# Shaping a minibinder against an Oenococcus MerR-type protein

The target is an HTH merR-type domain-containing protein from Oenococcus.

Target sequence: MRMDEELKSRKVNELVDFQHIIHSMVKDDNVLIGISDLSDATGVSQTQLRYWLEKGYLKSRGTAKKKKFIYGTVFFVRMIKKYQDEGFTLASAVEHTKRHSTMIKAIKKMVFDRLENVQEEEKSTLIDLGVFDPQENKHLFASVTENGTKFELH

Starting binder: MPTEAERRRQREADRRILERVAQHIFGSQTDLTPEELRLGLRLFVALMAVFEGYDPEVAREAAEDFLRER

Here is the predicted structure of the unmutated complex.
Amino acid sequence: MRMDEELKSRKVNELVDFQHIIHSMVKDDNVLIGISDLSDATGVSQTQLRYWLEKGYLKSRGTAKKKKFIYGTVFFVRMIKKYQDEGFTLASAVEHTKRHSTMIKAIKKMVFDRLENVQEEEKSTLIDLGVFDPQENKHLFASVTENGTKFELH
Amino acid sequence: MPTEAERRRQREADRRILERVAQHIFGSQTDLTPEELRLGLRLFVALMAVFEGYDPEVAREAAEDFLRER
Repeated sequence: MRMDEELKSRKVNELVDFQHIIHSMVKDDNVLIGISDLSDATGVSQTQLRYWLEKGYLKSRGTAKKKKFIYGTVFFVRMIKKYQDEGFTLASAVEHTKRHSTMIKAIKKMVFDRLENVQEEEKSTLIDLGVFDPQENKHLFASVTENGTKFELH
Repeated sequence: MPTEAERRRQREADRRILERVAQHIFGSQTDLTPEELRLGLRLFVALMAVFEGYDPEVAREAAEDFLRER
């Protein structure tokens, strides 16, 4: 009898510990950036960013002298600018951005909560999404190929 | 419409921010094997592109910068 199945299981479990990596990425404490970095990354002037902050459209951390932003604020500001470029008022652009961000946060949280492992195979990627039902011993896997994704229980 | 100079400035800012994010995530993970780190950085690039809206090429460059400085 070949030992390929035992070696295969050992390699999956021993090669990558994605839970520790994912926990590092999900931590609530984000990298903080200053307003000049935010302005450079987004193309929105510091004057405009200070105005948006004053209006309550952005959140900041740090002191009044040293305003800091979580790095995800880059995406938020880019979305506001995108909606403004499409013709929305600033207030409306902010509302659309908040709605978009809420949807993305939920999807991101689902991925971070469930993703346990990724294994690359010849023409597919097998993604371990964790325990399907707490009462069962099986995990939900996504088998991703160029033709689509199938869910499997193992 | 951004000029070429503005696009370059934005890419450079993104690259610096992303390298700091990579350092935050992986800098304290000193017990990762090289293979685990490489796979983690590939996941980092994908997640930053999909969920944070970064250009995947810029994220890949930032990951490479992190590796060179480690």

All structures and binding effects here are computed rather than measured, and the predictions may be mistaken.

## 1. Positions 42 and 44

Changing the binder's arginine 42 to leucine and phenylalanine 44 to methionine is predicted to be neutral. Arg42's salt bridge with target Glu120 disappears, as does Phe44's faint contact with target Met25, and neither new side chain finds a lasting partner. The salt bridge seems dispensable, though small shifts elsewhere may compensate. The starting design remains the current lead.

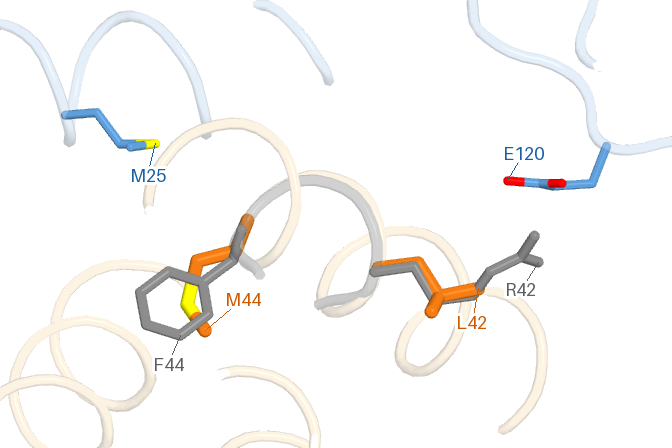
Arginine 42 to leucine and phenylalanine 44 to methionine, with old side chains in gray, new ones in orange, and target Met25 and Glu120 in blue. Throughout, dashed lines are the polar contacts of just the one model drawn; some don't hold up in repeat predictions, and the text doesn't count them.

## 2. Position 44

With phenylalanine 44 to isoleucine, predicted affinity falls. Ile44 sits more firmly against target Met25, but binder Phe26 loses that same residue and binder Arg9 leaves target Asp40. The local gain may cost more than it returns.

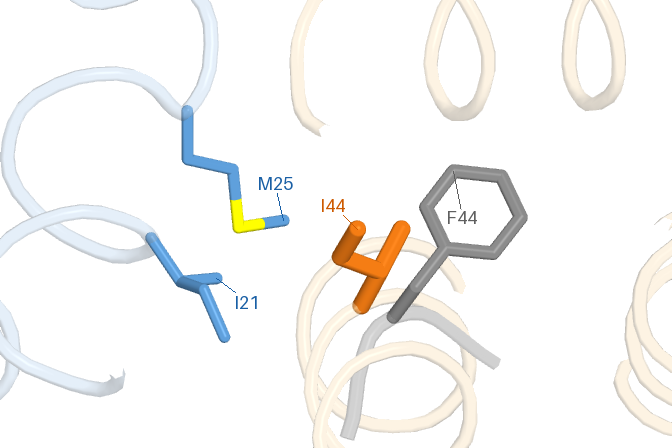
Phenylalanine 44 to isoleucine, with target Ile21 and Met25.

## 3. Positions 36 and 42

The calculation disfavors glutamate 36 to phenylalanine combined with arginine 42 to lysine. In the binder's second helix, position 36 trades target Val16 for Glu14, an acidic neighbor for a nonpolar ring. Lys42 keeps the positive charge but not the bridge to target Glu120. Either replacement could be responsible.

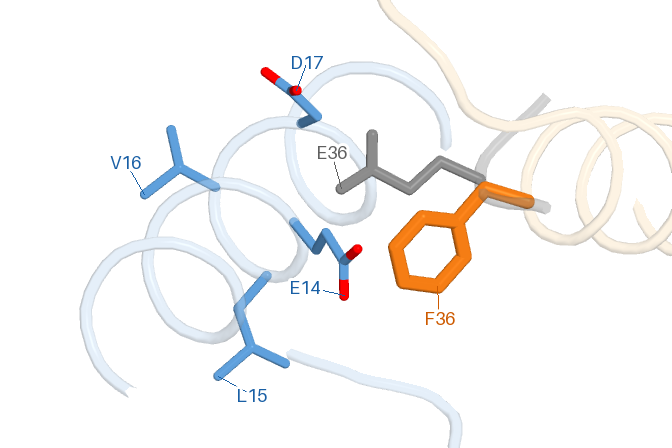
Glutamate 36 to phenylalanine, with target Glu14, Leu15, Val16 and Asp17.

## 4. Position 20

Replacing arginine 20 with phenylalanine is predicted to impair binding. From the binder's first helix, Arg20 hydrogen-bonds to the backbone of target Leu32. Phenylalanine has no side-chain donor and makes no stable contact in exchange, which probably explains the loss.

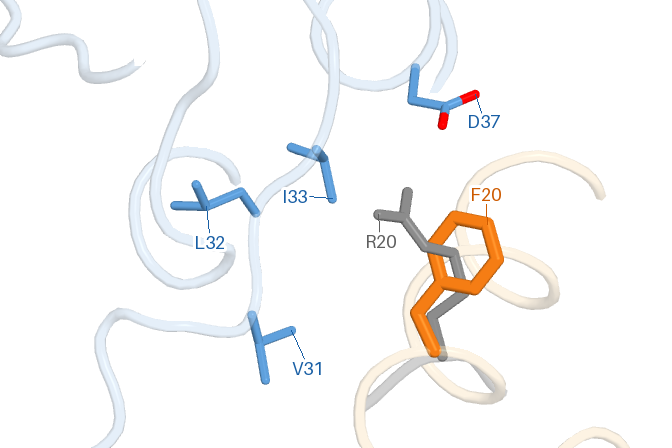
Arginine 20 to phenylalanine, with target Val31, Leu32, Ile33 and Asp37.

## 5. Position 21

Predicted affinity decreases when valine 21 goes to alanine. The binder's valine touches both Val31 and Tyr71 of the target. Alanine reaches only Val31, apparently leaving this hydrophobic spot underfilled.

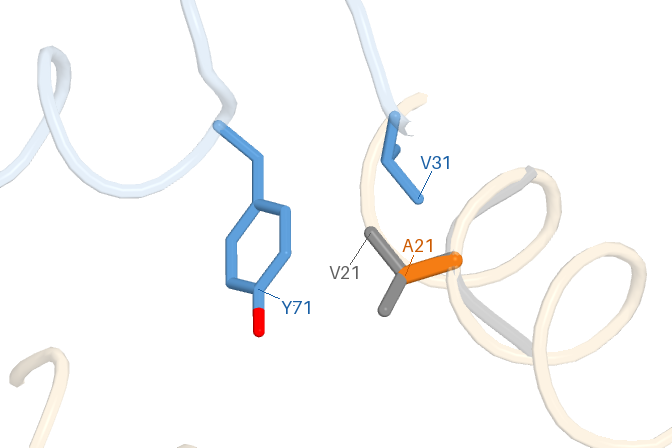
Valine 21 to alanine, with target Val31 and Tyr71.

## 6. Position 21

Valine 21 to isoleucine leaves predicted affinity about the same. Isoleucine retains target Val31 and Tyr71, so the extra carbon seems to fit without adding anything useful. The current lead keeps valine.

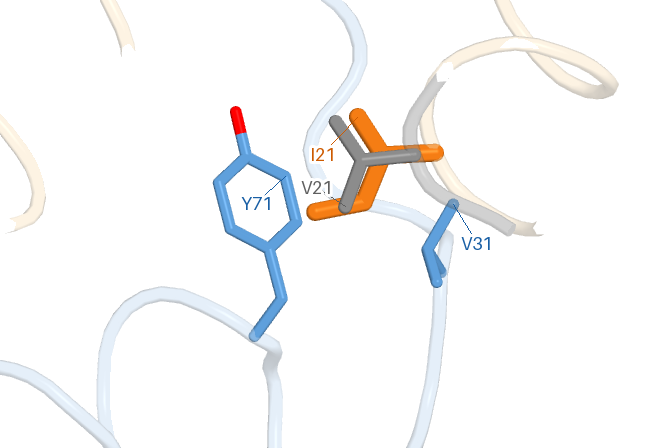
Valine 21 to isoleucine, with target Val31 and Tyr71.

## 7. Position 25

Changing isoleucine 25 to tyrosine is predicted to improve binding. The isoleucine, late in the binder's first helix, offers only nonpolar contact with target Met25. Tyrosine keeps that, extends to Ser24, and hydrogen-bonds to the target's Met25 backbone and Tyr71. This mix of surface and polar contact plausibly outweighs binder Leu43 slipping off target Phe18. The variant becomes the current lead.

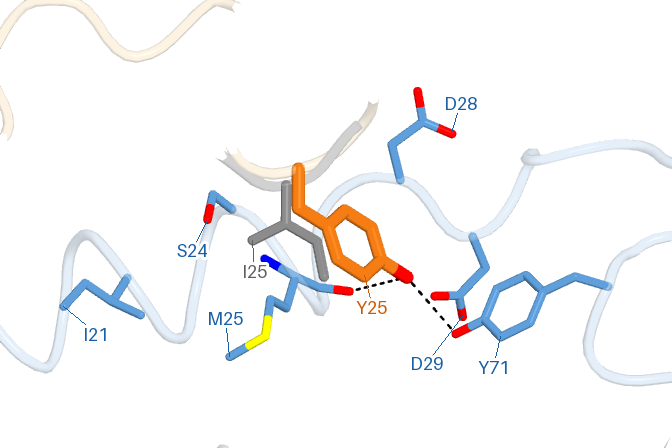
Isoleucine 25 to tyrosine, with target Ile21, Ser24, Met25, Asp28, Asp29 and Tyr71.

## 8. Positions 36 and 52

Together, glutamate 36 to phenylalanine and glutamate 52 to tyrosine are predicted to be deleterious. Phe36 swaps weak contacts with target Asp17 and Ile21 for Glu14. Tyr52 keeps target Tyr71 and adds Gly72, but the salt bridge to Lys108 becomes an ordinary hydrogen bond. This variant cannot separate their effects.

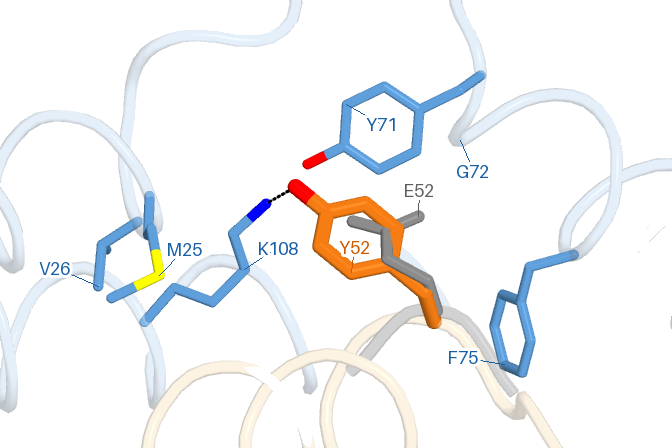
Glutamate 52 to tyrosine, with target Met25, Val26, Tyr71, Gly72, Phe75 and Lys108.

## 9. Position 52

Made alone, glutamate 52 to tyrosine lowers predicted affinity sharply. The ring reaches target Asp28, Tyr71 and Gly72, and hydrogen-bonds to Lys108 and the Met25 backbone. Yet the charge pairing with Lys108 is gone, and binder Leu47 loses target Phe112. The added contacts apparently cannot repay those losses, though it is unclear why this fares worse than the double replacement.

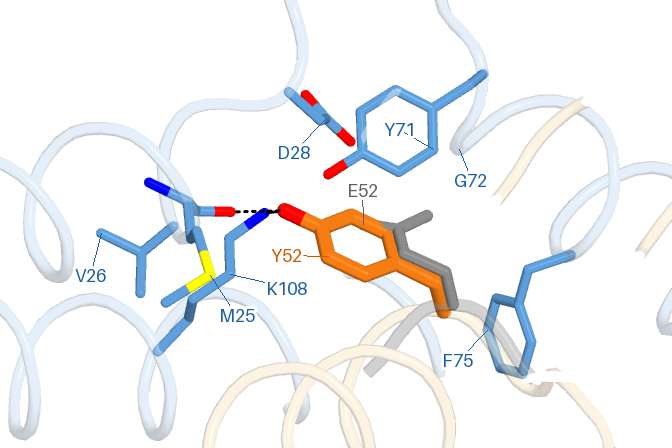
Glutamate 52 to tyrosine, with target Met25, Val26, Asp28, Tyr71, Gly72, Phe75 and Lys108.

## 10. Position 36

Glutamate 36 to tryptophan is disfavored by the calculation. Where glutamate only grazes target Asp17 and Ile21, tryptophan lies against Glu14 and Phe18 and hydrogen-bonds to Glu14. These contacts do not explain the decline, although every variant with an aromatic here has lost ground.

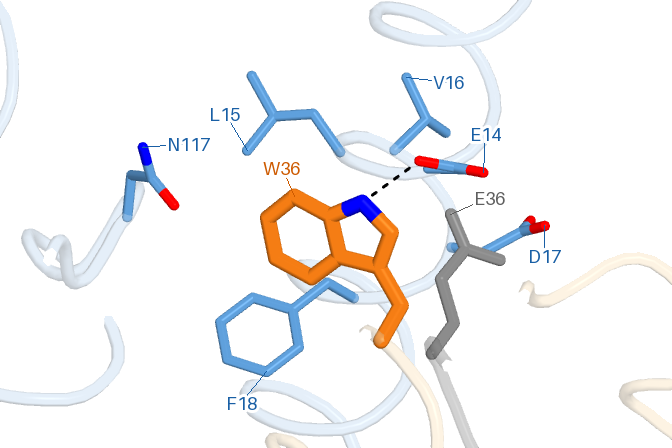
Glutamate 36 to tryptophan, with target Glu14, Leu15, Val16, Asp17, Phe18 and Asn117.

## 11. Position 21

In the Tyr25 background, valine 21 to alanine is again predicted to impair binding. Alanine loses target Tyr71 and only brushes Val31, reinforcing the idea that this position needs at least valine's bulk.

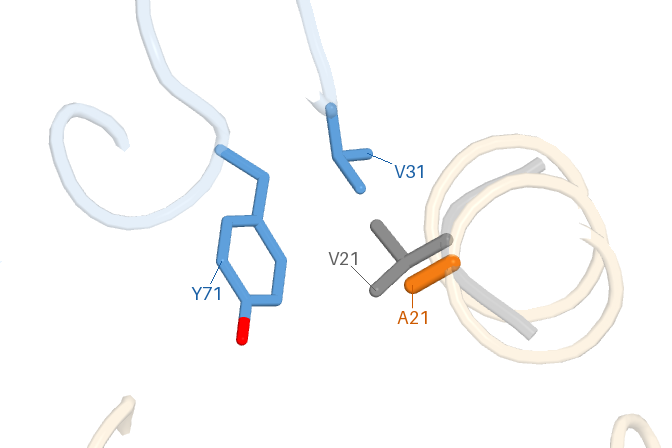
Valine 21 to alanine, with target Val31 and Tyr71.

## 12. Position 52

Predicted affinity falls with glutamate 52 to leucine. Leucine still rests against target Tyr71 but cannot pair with Lys108. Both uncharged replacements here are disfavored, suggesting that the negative charge matters.

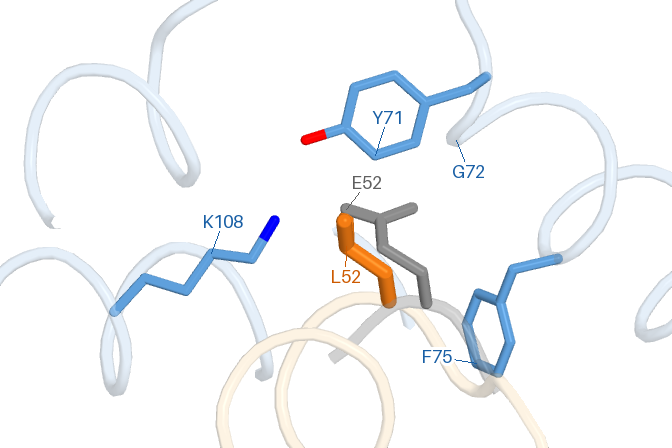
Glutamate 52 to leucine, with target Tyr71, Gly72, Phe75 and Lys108.

## 13. Positions 25 and 32

With tyrosine 25 to glutamine and leucine 32 to phenylalanine, predicted affinity rises. Gln25 gives up the tyrosine's hydrogen bonds and only skims the target. In the loop between the binder's helices, Leu32 hardly reaches target Ile21, whereas Phe32 covers His20, Ile21 and Ser24. Binder Asp31 also gains a hydrogen bond to His20. The loop's broader grip is a plausible cause, but neither replacement is tested alone. Both enter the current lead.

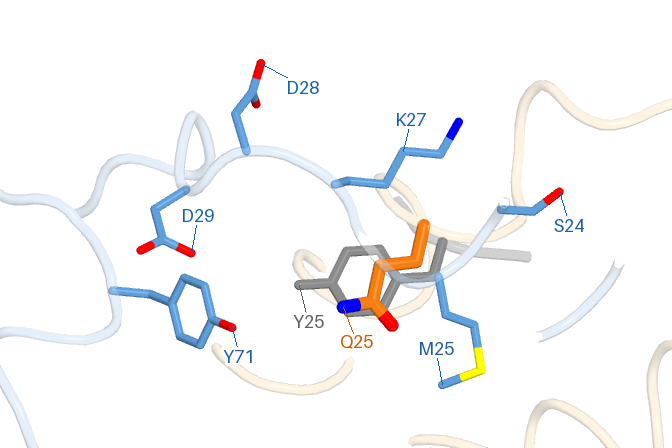
Tyrosine 25 to glutamine, with target Ser24, Met25, Lys27, Asp28, Asp29 and Tyr71.

## 14. Position 47

Replacing leucine 47 with glutamate is predicted to be beneficial. This second-helix position keeps its contacts with target Met25 and Phe112 and adds a salt bridge to Lys108. Glutamate probably suits the spot because its carbon stem meets the nonpolar residues while its charged tip reaches the lysine. Binder His24 also gains hydrogen bonds to target Asp29. This is now the current lead.

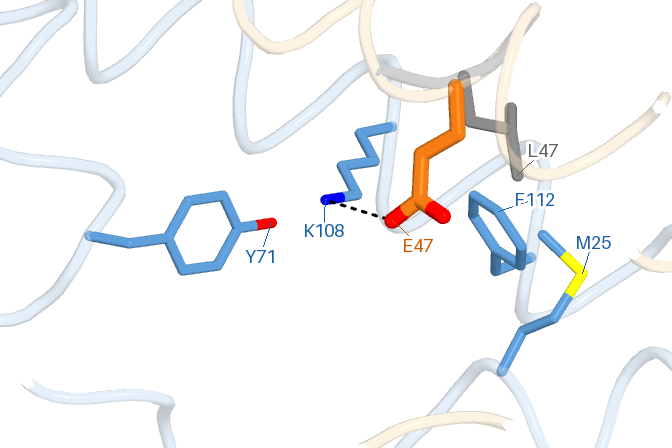
Leucine 47 to glutamate, with target Met25, Tyr71, Lys108 and Phe112.

## 15. Positions 32 and 47

Predicted affinity decreases for phenylalanine 32 to leucine plus glutamate 47 to phenylalanine. Binder Leu32 holds target His20 but releases Ile21 and Ser24. Phe47 keeps target Met25 and Phe112 but loses Lys108, and binder His24 no longer bonds to target Asp29. Any of these losses could contribute.

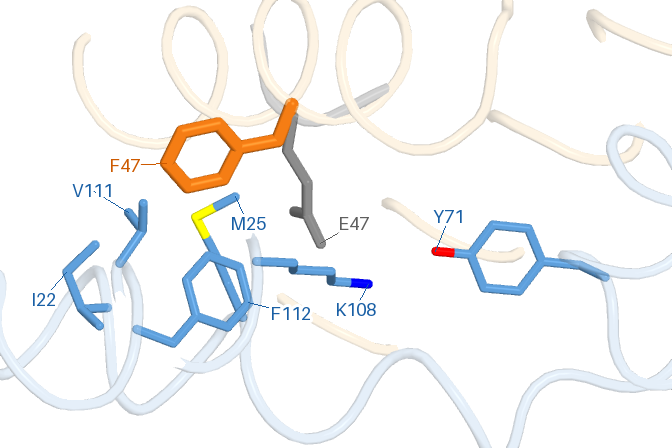
Glutamate 47 to phenylalanine, with target Ile22, Met25, Tyr71, Lys108, Val111 and Phe112.

## 16. Positions 28 and 47

Serine 28 to glycine with glutamate 47 to tyrosine is strongly disfavored by the calculation. Tyr47 touches the same target residues as glutamate, but without the Lys108 salt bridge. Binder His24 loses target Lys27 and Asp29, and binder Glu52 ends up near the like-charged target Asp28. Position 28 makes no lasting contact either way, though glycine could loosen the binder's loop, so the blame cannot be assigned.

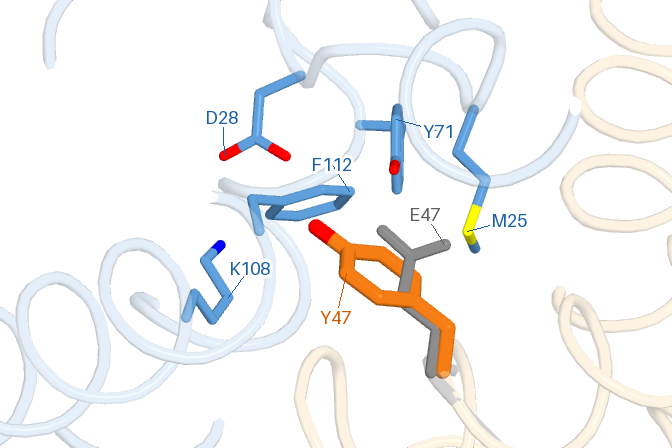
Glutamate 47 to tyrosine, with target Met25, Asp28, Tyr71, Lys108 and Phe112.

## 17. Position 17

Isoleucine 17 to leucine is predicted to be deleterious. The side chain switches from target Ile33 to Tyr71, while binder Arg9 and Ala13 lose their hold on the target's Asp40–Ala41 patch. The size is unchanged, so the different branching may be unsettling the first helix.

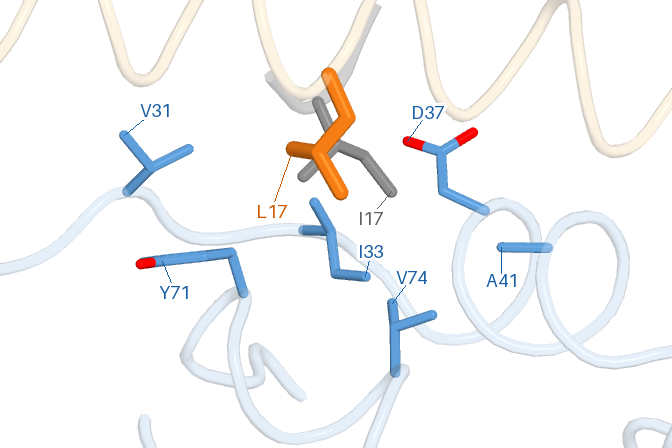
Isoleucine 17 to leucine, with target Val31, Ile33, Asp37, Ala41, Tyr71 and Val74.

## 18. Position 43

Trimming leucine 43 to alanine causes a large drop in predicted affinity. The binder's leucine spans target Phe18 and Met25, while alanine retains only Met25, likely leaving a gap in the hydrophobic interface. Binder His24's bonds to target Asp29 also vanish.

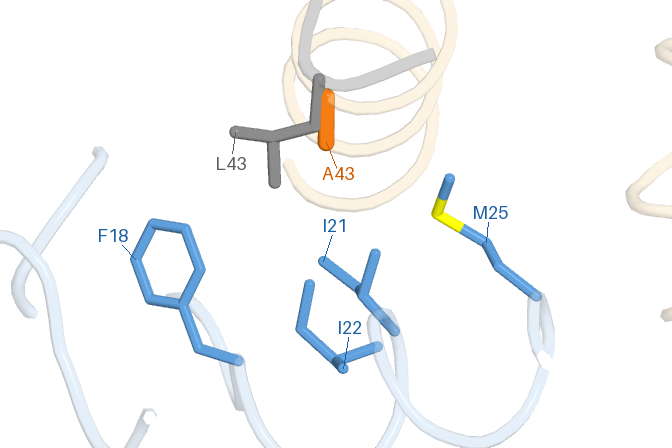
Leucine 43 to alanine, with target Phe18, Ile21, Ile22 and Met25.

## 19. Positions 9 and 44

Combining arginine 9 to tyrosine with phenylalanine 44 to methionine is predicted to impair binding. Tyr9 stays against target Asp40 and adds a hydrogen bond, but removes a positive charge beside that acid. Met44, like Phe44, scarcely meets target Met25. Binder Arg20 also loses target Val31, and binder His24 its bond to the target's Asp29 backbone. The cause remains unresolved.

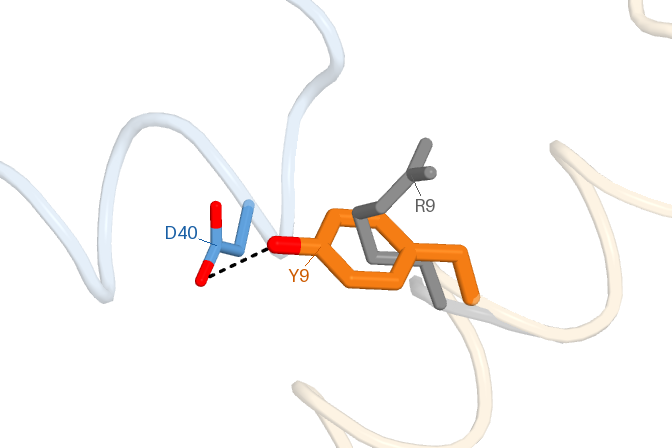
Arginine 9 to tyrosine, with target Asp40.

## What this target wants

The best design overall is variant 14, carrying isoleucine 25 to glutamine, leucine 32 to phenylalanine and leucine 47 to glutamate. Its predicted binding is far better than the starting design's, and its interface is modelled with confidence.

Final binder: MPTEAERRRQREADRRILERVAQHQFGSQTDFTPEELRLGLRLFVAEMAVFEGYDPEVAREAAEDFLRER

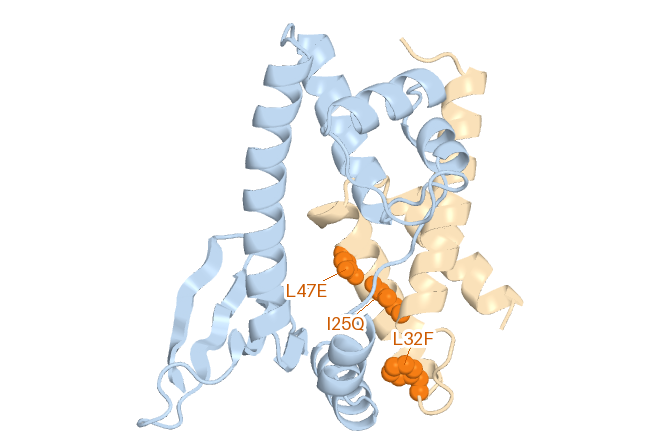
The final complex, with the target in pale blue, the binder in pale orange, and side chains that differ from the start as orange spheres.

The predictions favor well-fitted hydrophobic side chains at three binder positions: isoleucine at 17 against target Ile33, valine or isoleucine at 21 against Val31 and Tyr71, and leucine at 43 against Phe18 and Met25. Phenylalanine at 32, covering target His20, Ile21 and Ser24, is favored together with glutamine at 25, which in the final model hydrogen-bonds to the target's Met25 backbone.

Around these, the calculation prefers specific polar partners: glutamates at binder positions 47 and 52 for target Lys108, and arginine at 20 for the target's Leu32 backbone. The final model also pairs binder Asp14 with target Arg78, Arg16 with Asp37 and Asp40, and His24 with Asp29, though none of these binder positions is varied.

The predictions argue against shrinking binder positions 21 or 43, changing the branching at 17, removing the charge at 47 or 52, and placing aromatics at 20 or 36. A larger side chain that touches more of this target is often predicted to bind less well.